# Substitutions in a minibinder against ATP synthase subunit delta

The starting design is a 74-residue minibinder that rests its second helix on a helical surface of ATP synthase subunit delta from Acidobacteriota. All structures and outcomes here are computed predictions, not measurements.

Target sequence: MAQAAASRYARALADLVLDPARGLSPETAAGELAVFEGAMAGSSELGNVLLSPAVTPARKRAVIARLGSAMGMSRLVRNFLYVVIDHRRTALLPEIRTAFQALIDERTGALEAGVDAARELPGQQKDHVTARLSQLTGKKVRCKFAVDESLIGGMLARIGSTIYDGSVRGQLEALRRRLTD

Starting design: SRKKRLKREAEGYIDELMSLPDQLETAGGAEKKRLEKQAMRTWELLTRTVNKVDVIEIKQAINHPDHHGHDDDD

Binder Val55, Ile58, Ala61 and Ile62 form a nonpolar strip over target residues that include Tyr9, Ala12, Leu16, Phe80 and Val83. Beside it, binder Asp54 and Lys59 form salt bridges with target Arg8 and Asp15, respectively. Each variant is built on and compared with the parent sequence, the best design up to that point.

## D54P/A61S

Binder Asp54 pairs with target Arg8, and binder Ala61 lies against target Val83. The variant's predicted interaction loses strength against the parent sequence, and no reliable bound arrangement emerges. Proline removes the charge and probably distorts the helix, while serine adds polarity at a nonpolar contact. Either could be responsible, and neither is kept.

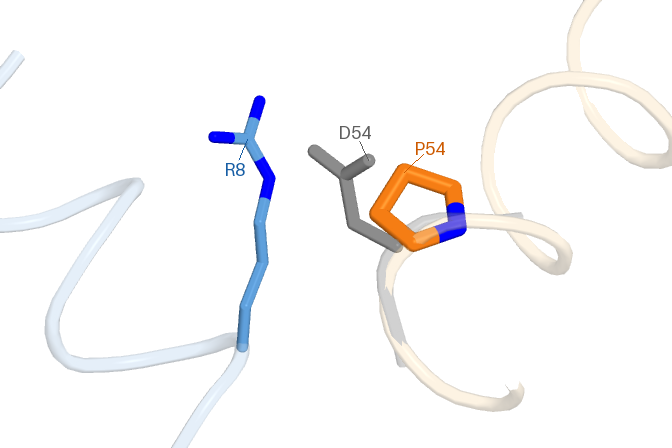
D54P beside target Arg8, with the old side chain gray, the new one orange and the target blue. Throughout, dashed lines are the polar contacts of just the one model drawn; the text follows the consensus of the predictions, so the two can differ.

## I58F

Binder Ile58 fits against target Arg8, Tyr9 and Ala12. Checked in silico, I58F looks like a downgrade and is dropped. The variant cannot be placed on the target with confidence, perhaps because the ring is too bulky for this space.

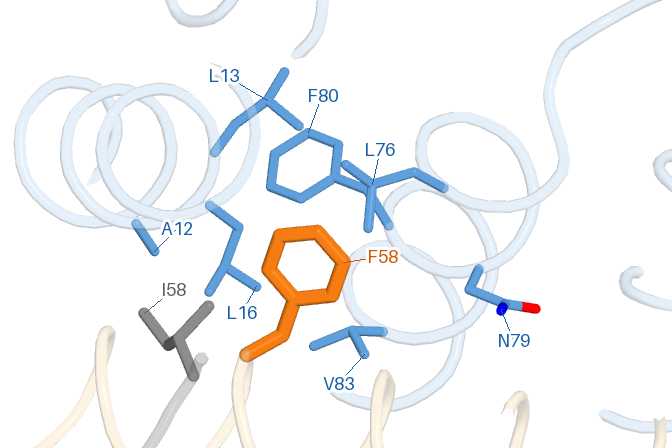
I58F among target residues including Ala12, Leu16, Phe80 and Val83.

## N51G

Binder Asn51 touches and hydrogen-bonds to target Arg8. Predicted binding goes up with N51G, which joins the parent sequence. Glycine only grazes that arginine, so the contacts do not explain the gain.

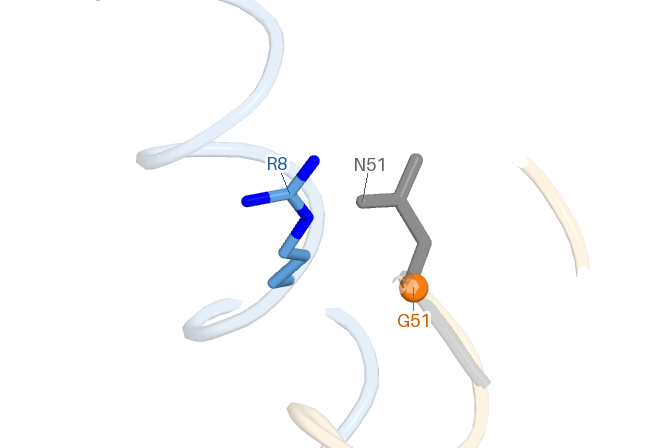
N51G beside target Arg8.

## P65Y

Binder Pro65, late in the second helix, rests on target Asn79. The computed outcome of P65Y is essentially no change in engagement, and proline stays. Tyrosine spreads over target Arg61, Asn79, Tyr82 and Val83 and hydrogen-bonds to Asp86. The binder shifts, its Asp66 pairs with target Arg22 and Arg75, and its Ile62 loses a backbone hydrogen bond to target Asn79. These gains and costs may cancel.

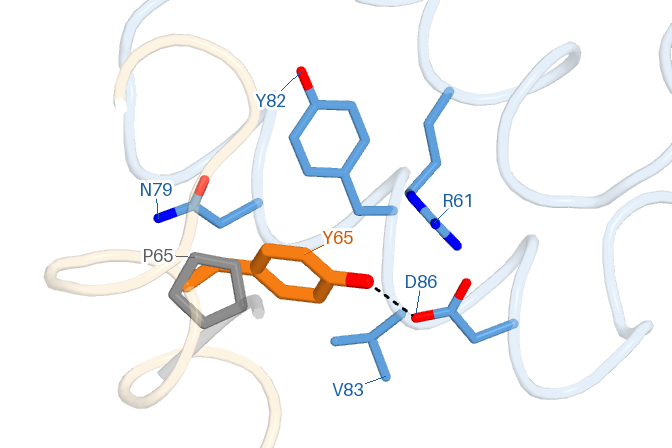
P65Y with target Arg61, Asn79, Tyr82, Val83 and Asp86.

## P21L

Pro21, in the binder's first helix, has no lasting contact with the target. With P21L, the modelled binder may well bind more avidly, and the substitution is carried forward. Leucine lies against target Arg169 and makes a backbone hydrogen bond to it. Binder Met18 now touches the same arginine, while Asp22 and Glu25 form salt bridges with it. Removing proline plausibly lets this helix settle onto the target.

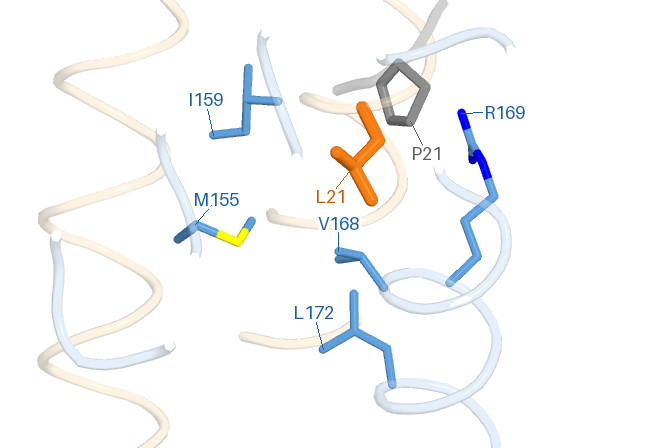
P21L near target Met155, Arg169 and Leu172, with the old binder overlaid on the new pose.

## V50N/H68F

Binder Val50 contacts target Leu175, while His68, in a binder loop, has no regular partner. The predicted interaction loses a great deal of strength, and both substitutions are discarded. Phenylalanine reaches target Asn79, Tyr82 and Val83, but asparagine lets go of the leucine. Losing that hydrophobic contact is a likely cause, although neither substitution is tested alone.

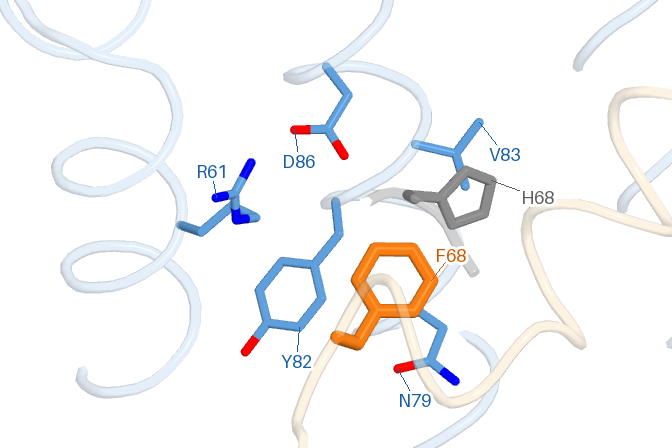
H68F near target Asn79, Tyr82 and Val83, with the old binder overlaid on the new pose.

## D54Y

Binder Asp54 now forms salt bridges with both Arg8 and Arg178 of the target. In silico, D54Y looks like a severe downgrade, so aspartate stays. Tyrosine touches both arginines but cannot balance their charge, which probably explains the drop. Binder Pro65 also leaves target Asn79. New links from binder Leu24 to target Ile163 and binder Glu57 to target Arg178 do not compensate.

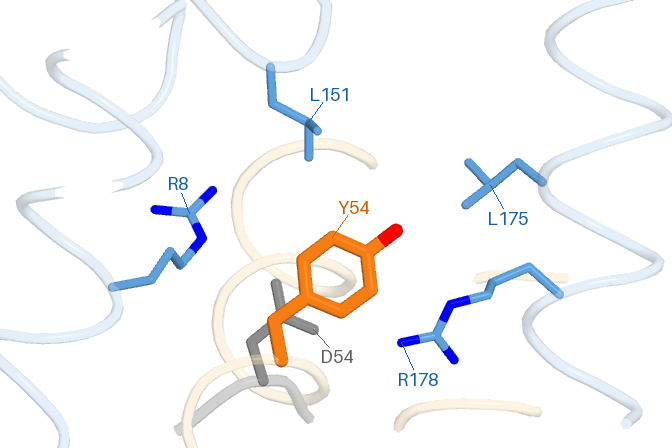
D54Y with target Arg8, Leu151, Leu175 and Arg178.

## N63I

Binder Asn63 hydrogen-bonds to target Arg22. Predicted binding stays about level with N63I, which is not adopted. Isoleucine leans on target Leu16 and Arg22, and binder Ile62 reaches target Leu76. Trading a hydrogen bond for nonpolar contact seems an even exchange here.

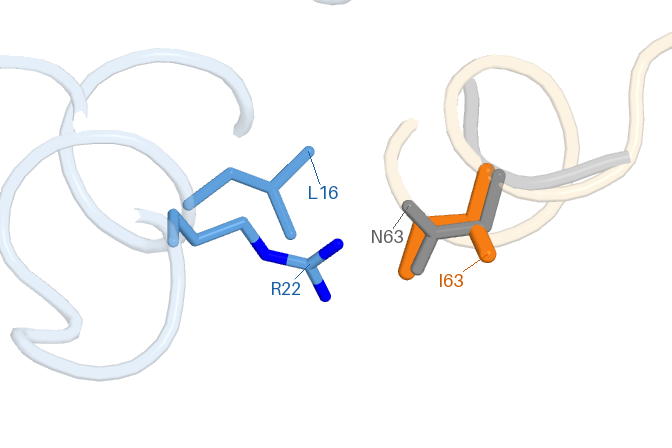
N63I beside target Leu16 and Arg22.

## P65Y on the P21L/N51G background

Binder Pro65 still rests on target Asn79. This time the computed outcome of P65Y is improved engagement, and tyrosine enters the parent sequence. It again covers target Arg61, Asn79, Tyr82 and Val83 and hydrogen-bonds to Asp86. Binder Asp66 gains a salt bridge to target Arg22 and a hydrogen bond to target Asn79, while binder Ile62 again loses its backbone bond. Only P21L separates the two backgrounds, so an anchored first helix may be what lets the tyrosine pay off.

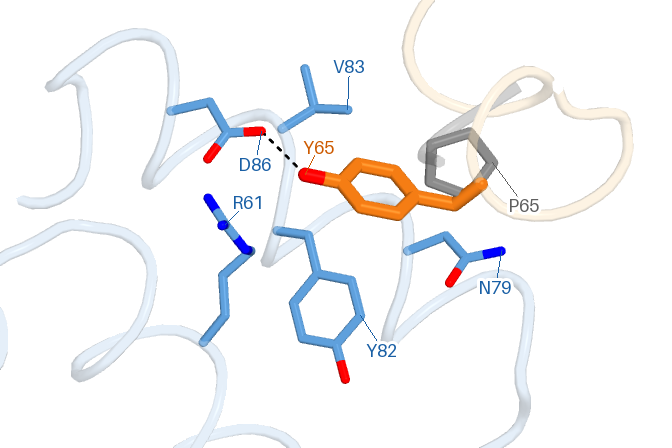
P65Y amid target Arg61, Asn79, Tyr82, Val83 and Asp86.

## G51P

Binder Gly51 only brushes target Arg8. With G51P, the binder is predicted to bind far less avidly, and glycine remains. No dependable binding mode is found. Proline lacks the amide hydrogen that a helix needs and probably disrupts this one between binder Val50 and Asp54.

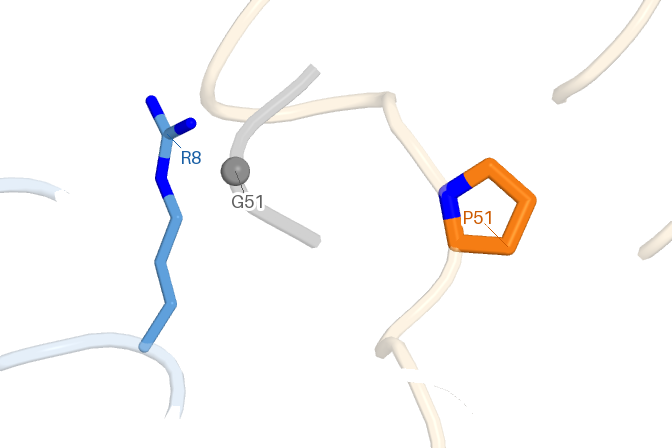
G51P beside target Arg8, with the variant overlaid on the earlier design's pose.

## E44V

Binder Glu44 lies against target Ile152. The variant's modelled interaction roughly keeps the strength of the parent sequence, which stands. Valine touches the same isoleucine, suggesting that a small nonpolar replacement adds little by itself.

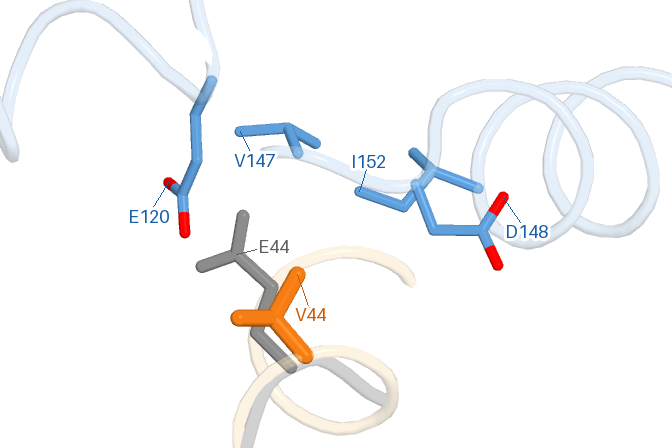
E44V with target Glu120, Val147, Asp148 and Ile152.

## E11L/E44I

Binder Glu11 skims target Arg176, Leu179 and Thr180, and binder Glu44 meets target Ile152. Checked in silico, E11L/E44I looks like an upgrade, and both substitutions are kept. Leucine settles onto the residues that glutamate only skimmed, and isoleucine retains the contact with target Ile152. Binder Lys7 loses a hydrogen bond to the backbone of target Leu179. The closer fit and the neutral E44V result point toward leucine as the main contributor, but isoleucine is larger than valine and may also help.

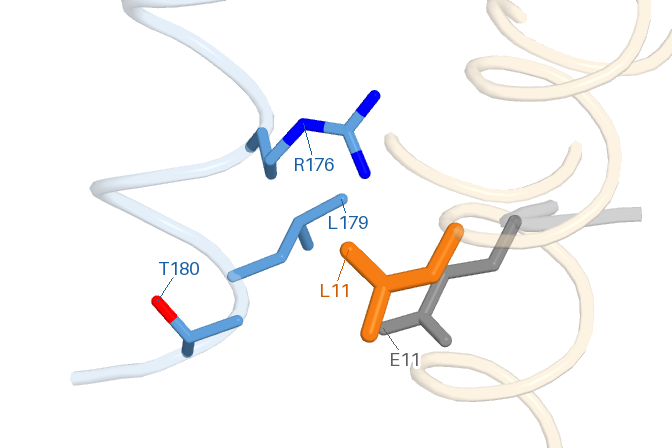
E11L with target Arg176, Leu179 and Thr180.

## I14A

Binder Ile14 nestles against target Leu172, Leu175 and Arg176. Predicted binding goes down with I14A, which is set aside. Alanine scarcely reaches target Leu172 and Arg176, and binder Trp43 also loses touch with that leucine. The shorter side chain probably leaves a gap in a hydrophobic cluster involving both binder helices.

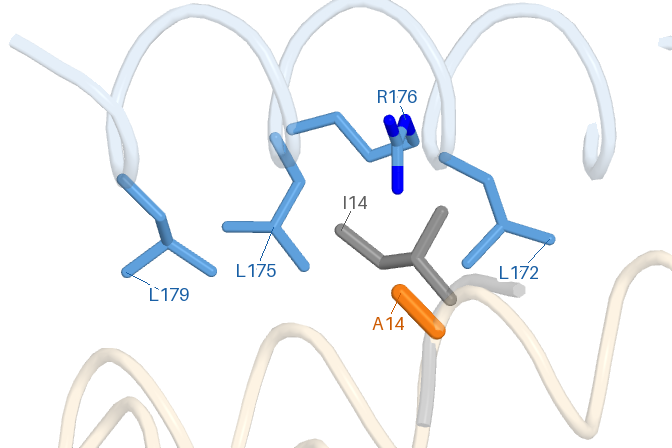
I14A with target Leu172, Leu175, Arg176 and Leu179.

## L21E/L46F

Binder Leu21 contacts and hydrogen-bonds to target Arg169, while binder Leu46 touches target Leu175. The computed outcome for engagement is a loss, and both leucines stay. Glutamate forms a salt bridge with target Arg169, touches Ile163 and hydrogen-bonds to the Gly166 backbone. Phenylalanine meets target Leu172 and Leu175. However, binder Glu25 and Val50 lose their links to target Arg169 and Leu175, respectively. Each new side chain may displace a useful neighbour, though their effects cannot be separated.

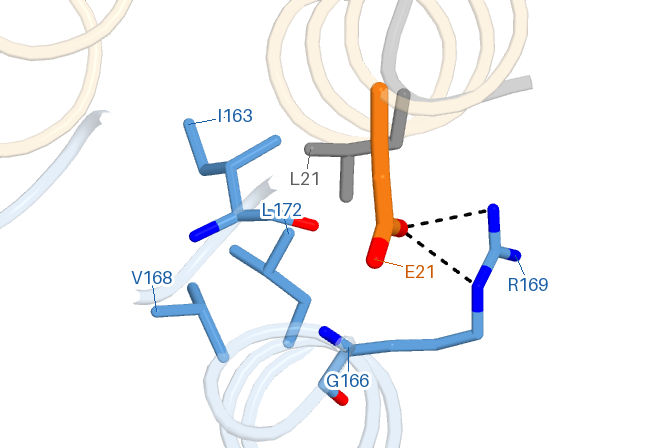
L21E with target Ile163, Gly166, Val168, Arg169 and Leu172.

## I14E

Binder Ile14 still sits against target Leu172, Leu175 and Arg176. With I14E, the modelled binder may well bind less avidly, so isoleucine is retained. Glutamate contacts target Leu172 and Arg176 but misses Leu175. Binder Ala10 picks up target Leu179, while binder Met18 leaves target Glu173. Together with I14A, this suggests that the position needs both bulk and nonpolar character.

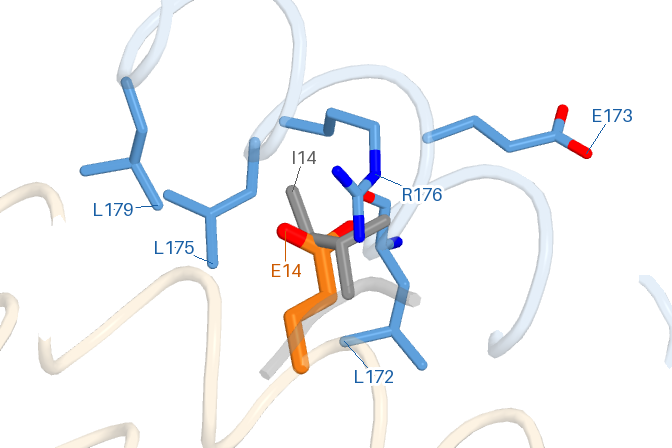
I14E with target Leu172, Glu173, Leu175, Arg176 and Leu179.

## E11L/P21L/E44I/N51G/P65Y

This combination is the best of the series. It is predicted to bind far better than the starting design, with a confidently modelled interface.

Final design: SRKKRLKREALGYIDELMSLLDQLETAGGAEKKRLEKQAMRTWILLTRTVGKVDVIEIKQAINHYDHHGHDDDD

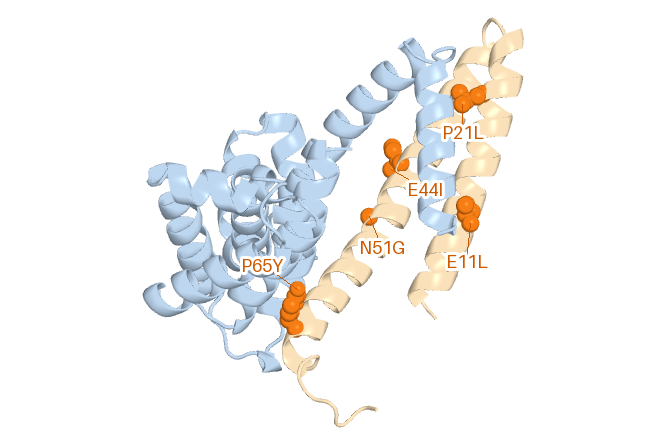
The final complex, with the target pale blue, the binder pale orange and side chains that differ from the start as orange spheres.

## What the target wants from a binder

The predictions favor engaging the target with both helices. On the first, they favor sizeable nonpolar residues, binder Leu11 and Ile14, facing the target stretch from Leu172 to Thr180. Binder Leu21 and the acidic Asp22 and Glu25 surround target Arg169.

On the second helix, they favor keeping aliphatic Leu46 and Val50 against target Leu175, and an acid at binder position 54 between target Arg8 and Arg178. The binder's nonpolar strip, including Ile58 and Ile62, remains intact. Glycine is preferred at binder position 51, as is tyrosine at 65 once Leu21 is present. Binder positions 44 and 63 appear more tolerant.

The predictions disfavor proline at binder positions 21 and 51, a small or acidic residue at 14, and the aromatic replacements tried at 54 and 58. Proline at 54 and a polar residue at 50 also look best avoided, although that evidence comes only from paired substitutions.